The target is a bacterial N-(5'-phosphoribosyl)anthranilate isomerase.

Target sequence: MTKLKFCGLKNLDDVAICNELKPDYVGFILAESKRRIDQDTAQELRQALDPDIPCVGVFVNEEPETIQAYVDAGIIQVVQLHGDEDRAYIDKLRQLCQAPIIKALAIKDKDSFQVDLPCDAYLYDAYNKHVRGGSGQAFNWDLISARPDKHRAKTFFLAGGLNASNLAEAIRTTQPEVVDISSGIEGADGHKDYDKAKAVCQIVRSIP

Starting binder: LRRRAGLTAFEQWRYTWRYNAAQAKAAREIREARGAGDRRTIRRTRRELPRKLAEVEREADEHDRRLQ

The predicted pose of the binder on its target:
Amino acid sequence: MTKLKFCGLKNLDDVAICNELKPDYVGFILAESKRRIDQDTAQELRQALDPDIPCVGVFVNEEPETIQAYVDAGIIQVVQLHGDEDRAYIDKLRQLCQAPIIKALAIKDKDSFQVDLPCDAYLYDAYNKHVRGGSGQAFNWDLISARPDKHRAKTFFLAGGLNASNLAEAIRTTQPEVVDISSGIEGADGHKDYDKAKAVCQIVRSIP
Amino acid sequence: LRRRAGLTAFEQWRYTWRYNAAQAKAAREIREARGAGDRRTIRRTRRELPRKLAEVEREADEHDRRLQ
């Protein structure tokens, strides 16, 4: 059964939605983004969030010691590296903390899978040369069949342009362990929308 | 939490996390209820915790079987 991640929580209203709908993960954007939150806000949200739901901290080329501080404070339980972090970076981070590490990769073509990193999971996101990270567009999901064995051995997160209208096809085509949704559950005001989040939950949880 | 051979390390971590979090939540609820003299909440929490832990274990077992 595919698991669900709701990413980009900004406030207590977003937390209330997650406390009701119970995604398997939530995400805090801790790098520059329109969804970025600071440490005090992240701590407040973690304290209000259901303790059974792990928080994923999303970073872009952040200092490993800063990531360690978030983990040590209990604000996040999983680390998502969404920048240019390489093997040496991940090796250093593992010396500092025990949290599982997701490495995000922008998928443009089959060559996008030509990395081998000591992470615990890969997150595959759409590539857009005009917008870095979180473009809101889906990539060609047929490319997933080109993943090398070293990718197939790791937990697989699917992201990029997922919403209620395409989610069932995305899951059928790629068979991910987790689907990661941010803008696809937001209303026109940029806040998480309960009805959209509920619709996504119903779709994911209806698929065996 | 018992390890399951069919799960990746990340998946096993997730079920262990949920198991431990349920225990910590129950401990906190009991501590707060004792401070308030709320015996009903203490009894309910002690009764419900084993059910929540068994649910986590059942989900992990189902996941492990699906991967085989």

All structures and binding outcomes here are computed predictions, and none has been measured.

Is the combination of F10Y, R14K and R66E an upgrade to the starting binder?

Prediction: No, a downgrade. On the binder's first helix, F10 nestles among target Y25, V78, P100, I102, D120, A121, T155 and F157, while R14 forms a salt bridge with target D24. R66, on the second helix, grazes target M1. The variant cannot be placed reliably. An added hydroxyl may suit the largely nonpolar pocket poorly, but no substitution is isolated.

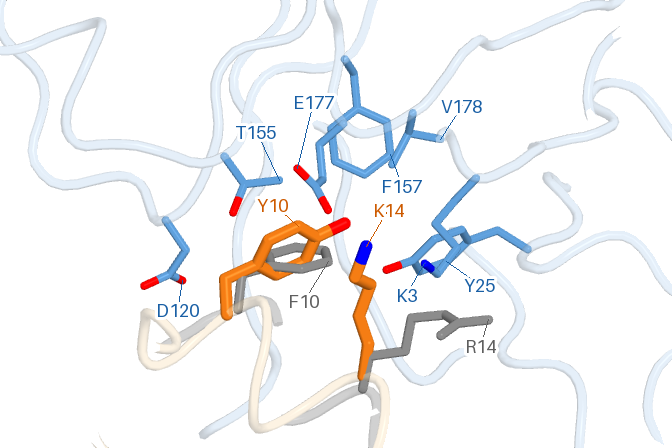
F10Y and R14K overlaid on the earlier pose, with old side chains gray, new ones orange and target residues, including K3, Y25 and F157, blue. Dashes in these pictures mark polar contacts in a single prediction; only those that persist from model to model count as bonds in the text.

Does binding rise after F10E alone?

Prediction: No, modelled binding falls steeply, and no dependable pose emerges. Glutamate probably sacrifices the ring's packing while bringing a charge into a greasy pocket.

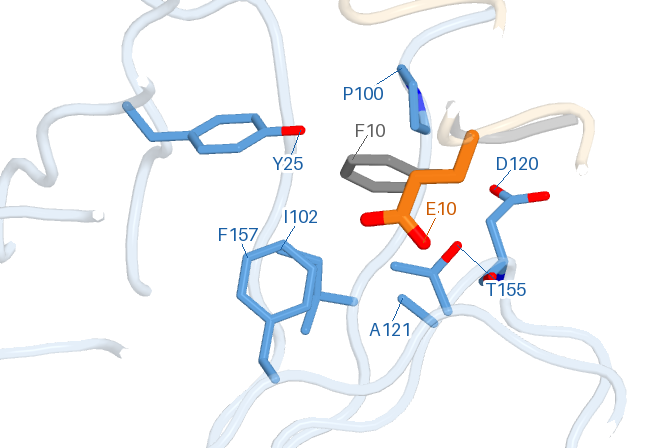
F10E overlaid on the earlier pose, among target Y25, I102, D120 and F157.

Would R14F likely compromise the binder's hold on the target?

Prediction: Unlikely; the hold is expected to tighten greatly. Arginine pairs with target D24 but sits near the target's positive K3. Phenylalanine keeps the packing against target K3, D24 and Y25 and adds P54, while binder Y15 gains packing and a hydrogen bond with K3. Better packing and less repulsion apparently outweigh the lost salt bridge. R14F is carried forward.

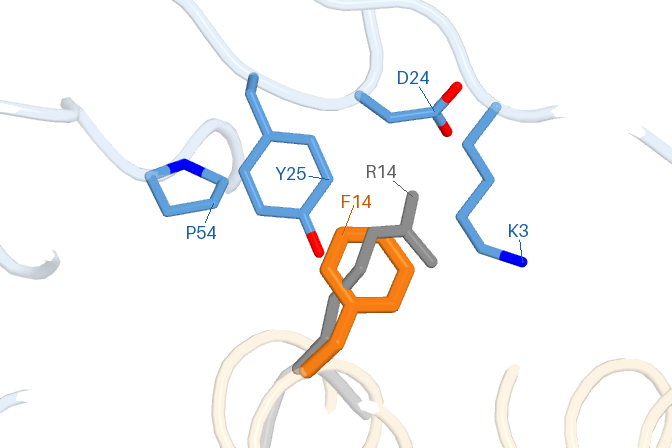
R14F beside target K3, D24, Y25 and P54.

W13H, W17V and K25H: good idea or bad idea for binding?

Prediction: Bad idea; computed binding drops sharply. Along the first helix, H13 retains target Q77 and P100 but loses the tryptophan's contacts with P54 and V78. Binder V17 still meets target P54 and Q77, and binder H25 still meets target P51. Shrinking both tryptophans plausibly leaves this surface less well covered.

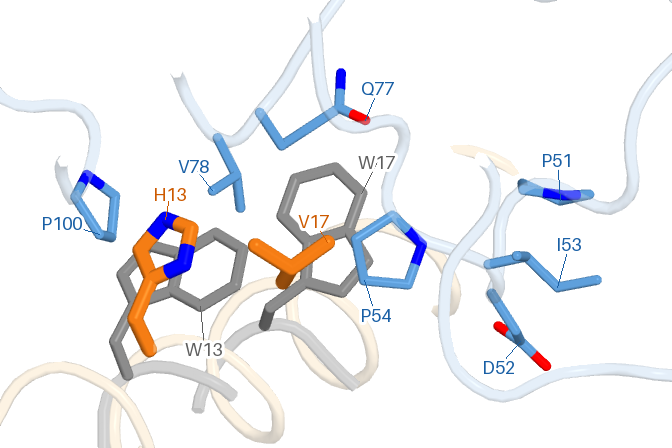
W13H and W17V near target P54, Q77, V78 and P100.

Do W13I, W17Y and K25Y make an upgrade?

Prediction: No, a large downgrade. The binder shifts: its I13 lies against target P100 and D120, and its Y17 moves to target Q98, A99 and P100. Binder position 25 leaves target P51, and the binder's loop residue T8 loses its hydrogen bond to target T155. The shift cannot be pinned on one substitution.

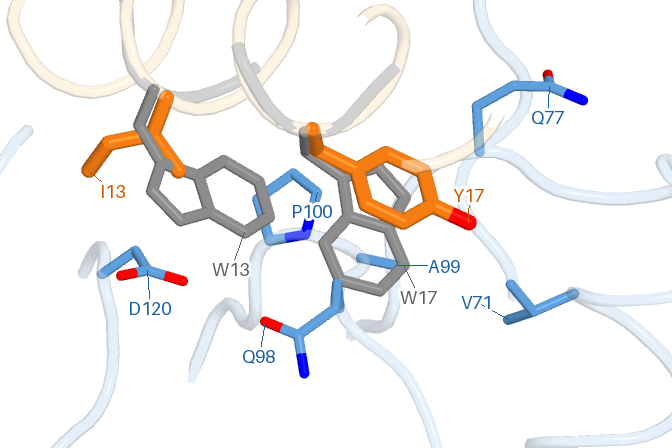
W17Y and W13I near target Q98, P100 and D120, with the old binder overlaid on the new pose.

Does binding rise after A9E, E11A and A22S?

Prediction: Yes, modelled binding rises. On the first helix, E11A removes a negative charge near target E177, and position 22 goes from grazing target D52 to hydrogen bonding with it. Binder K25 also gains a salt bridge to D52, while position 9 makes no lasting contact either way. Reduced repulsion and the new polar contacts may both help. All three substitutions join the best design so far.

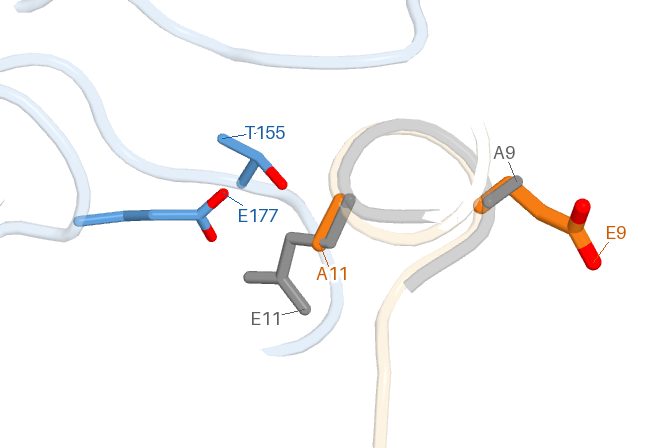
E11A and A9E, with target T155 and E177.

Would W17M likely compromise the binder's hold?

Prediction: Yes, likely severely. Tryptophan covers target D52, I53, P54 and Q77, whereas methionine reaches only D52 and P54. Binder K25 also loses its salt bridges to target D50 and D52. This lone substitution suggests that a flexible chain cannot stand in for a broad ring here.

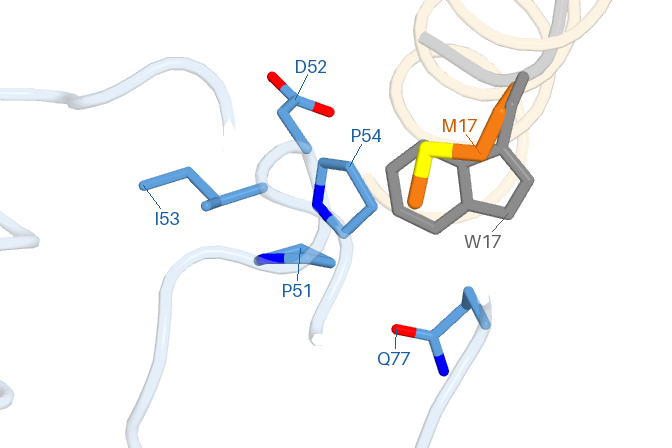
W17M beside target D52, I53, P54 and Q77.

How about F10S, Y15Q and A21N: good idea or bad?

Prediction: Bad idea; expected binding plunges, and the pose is uncertain. The binder gives up its pocket-filling F10 and the tyrosine that engages target K3, while the replaced A21 only brushes target P51 and D52. Losing the two rings is the likeliest explanation.

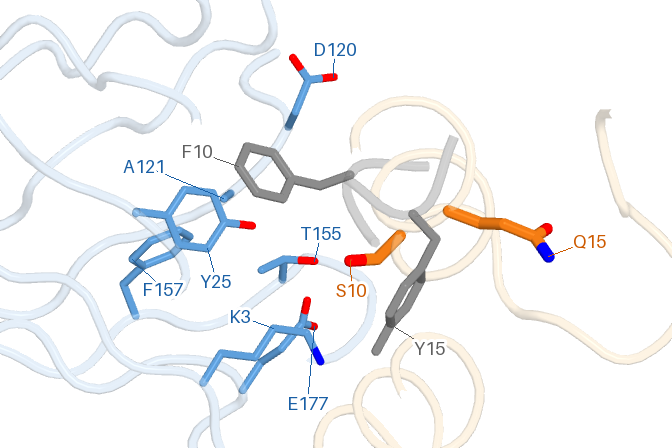
F10S and Y15Q overlaid on the earlier pose, near target K3, Y25 and F157.

Are F14Y, A54R and H63Q an upgrade?

Prediction: No, more of a sidegrade. Binder Y14 preserves the phenylalanine's packing and adds a hydrogen bond to target D24. On the second helix, H63Q trades packing against target E177 for hydrogen bonds to K3 and E177, and position 54 still has no steady partner. The new bonds may merely replace bonds to water. The best design so far is unchanged.

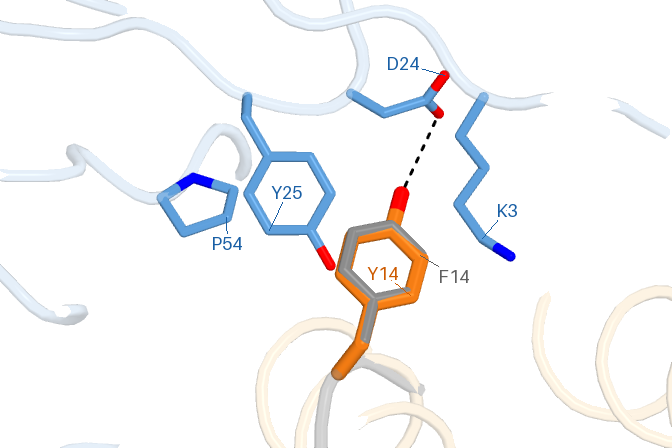
F14Y beside target K3, D24, Y25 and P54.

Does binding rise after W17M, A21H and R66F?

Prediction: No, computed binding falls a long way. Binder M17 holds only target P54. Binder H21 packs against target P51 and hydrogen bonds to D52, while R66F exchanges a hydrogen bond to the backbone of target P208 for contact with M1. These additions seem unable to offset W17M, which already fares poorly alone.

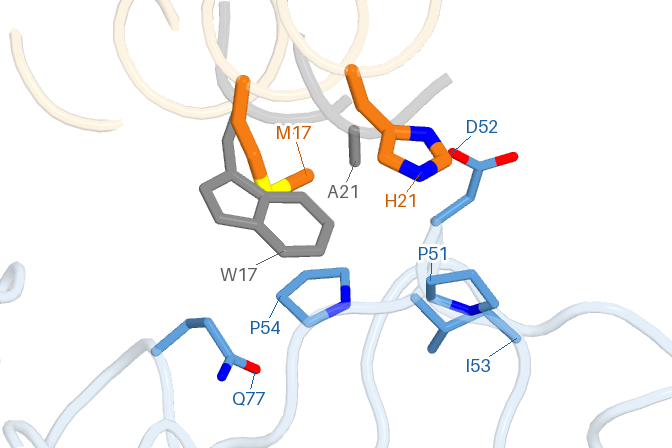
W17M and A21H near target P51, D52 and P54.

Would G6H, W17Y and V56I likely compromise the hold?

Prediction: Unlikely; the modelled hold tightens. Binder Y17 lets go of target I53 but keeps D52, P54 and Q77, and adds a hydrogen bond to the backbone of P51. Binder positions 6, in a loop, and 56, on the second helix, make no steady contact before or after. Tyrosine's ring and hydroxyl are a plausible cause, though this step does not isolate them, and W17Y fares differently alongside W13I and K25Y. All three substitutions are kept.

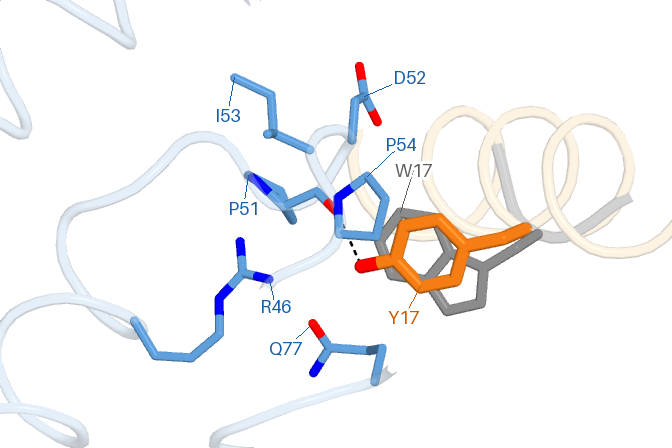
W17Y beside target P51, D52, P54 and Q77.

A11R, W13Y and Y15E: good idea or bad idea for binding?

Prediction: Bad idea; predicted affinity drops heavily. Binder R11 gains a salt bridge with target E177 but approaches the positive K3. Binder Y13 hydrogen bonds to the backbone of target Q77 yet loses P54 and V78, and Y15E reduces the hydrogen bond and packing at target K3 to a glancing touch. The lost packing probably outweighs the polar gains.

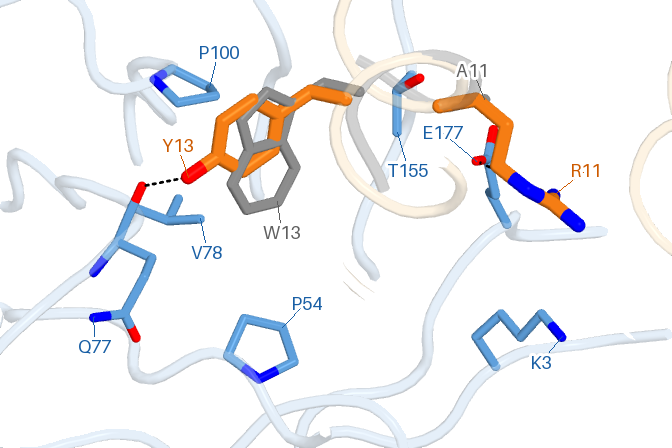
W13Y and A11R near target K3, Q77, P100 and E177.

Is the set A11G, Y17K and R18K an upgrade?

Prediction: No, a major downgrade. Binder K17 touches only target Q77, losing the ring's other packing and its hydrogen bond. Binder positions 11 and 18 remain marginal contacts. The missing ring is the natural suspect, although glycine may also loosen the helix.

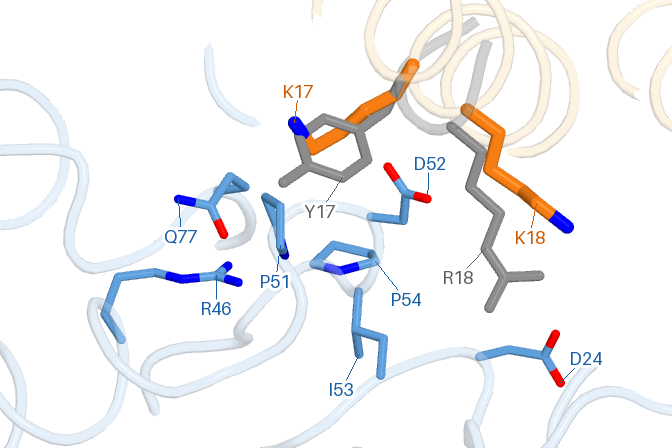
Y17K and R18K near target P51, D52, P54 and Q77.

Does binding rise after F10L, Y15P and K52I?

Prediction: No, it is expected to fall sharply, with no trustworthy pose. Leucine may underfill the pocket, while proline removes the ring contacting target K3 and could distort the first helix. The replaced binder K52 only skims target D52, so it probably matters less.

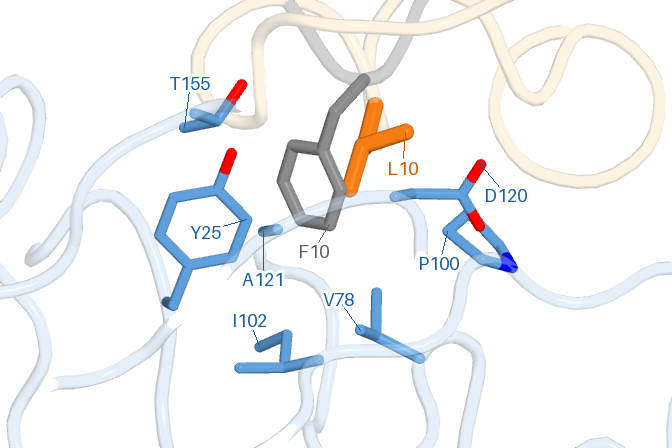
F10L among target Y25, V78, P100 and I102.

Would T8L, W13I and F14Y likely compromise the hold?

Prediction: Yes, likely by a wide margin. Binder L8 rests against target A153 and K154 but lacks threonine's hydrogen bond to T155. Binder I13 retains only target P100. F14Y again adds a hydrogen bond to target D24, and its part in an earlier neutral step points toward the other two substitutions.

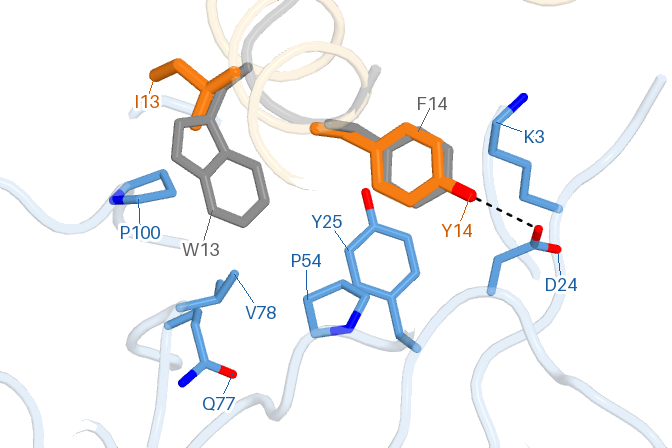
F14Y and W13I near target D24, P54, V78 and P100.

The best design overall carries G6H, A9E, E11A, R14F, W17Y, A22S and V56I. It has a confidently modelled interface and is predicted to bind far better than the start.

Final binder: LRRRAHLTEFAQWFYTYRYNASQAKAAREIREARGAGDRRTIRRTRRELPRKLAEIEREADEHDRRLQ

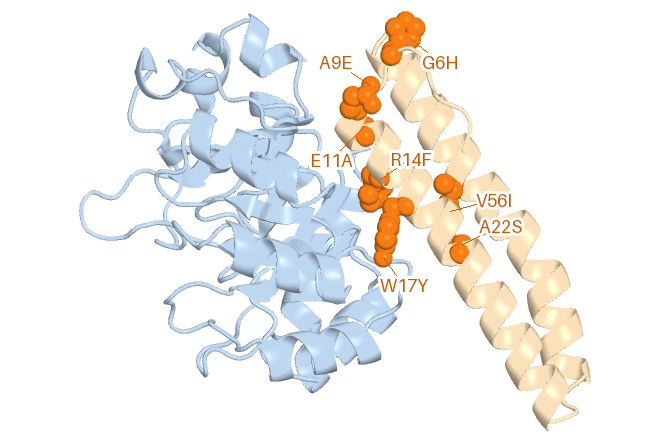
The final complex, with the target pale blue, the binder pale orange and side chains that differ from the start as orange spheres.

Against this target, the predictions favor a helix with an aromatic face. Binder F10 fills the pocket around target Y25, I102 and F157, and binder W13 spans target P54, Q77, V78 and P100. Binder position 14 suits phenylalanine, with tyrosine apparently tolerated, and Y15 engages target K3. Binder position 17 favors a ring, with tyrosine in the best combination.

Around that core, the favored design has polar links from binder T8, S22 and K25 to target T155, D52 and D50 respectively, and a neutral alanine at binder position 11. The predictions argue against shrinking the aromatic anchors, burying a charge at position 10, placing like charges beside target K3 or E177, or giving up broad packing for an extra hydrogen bond.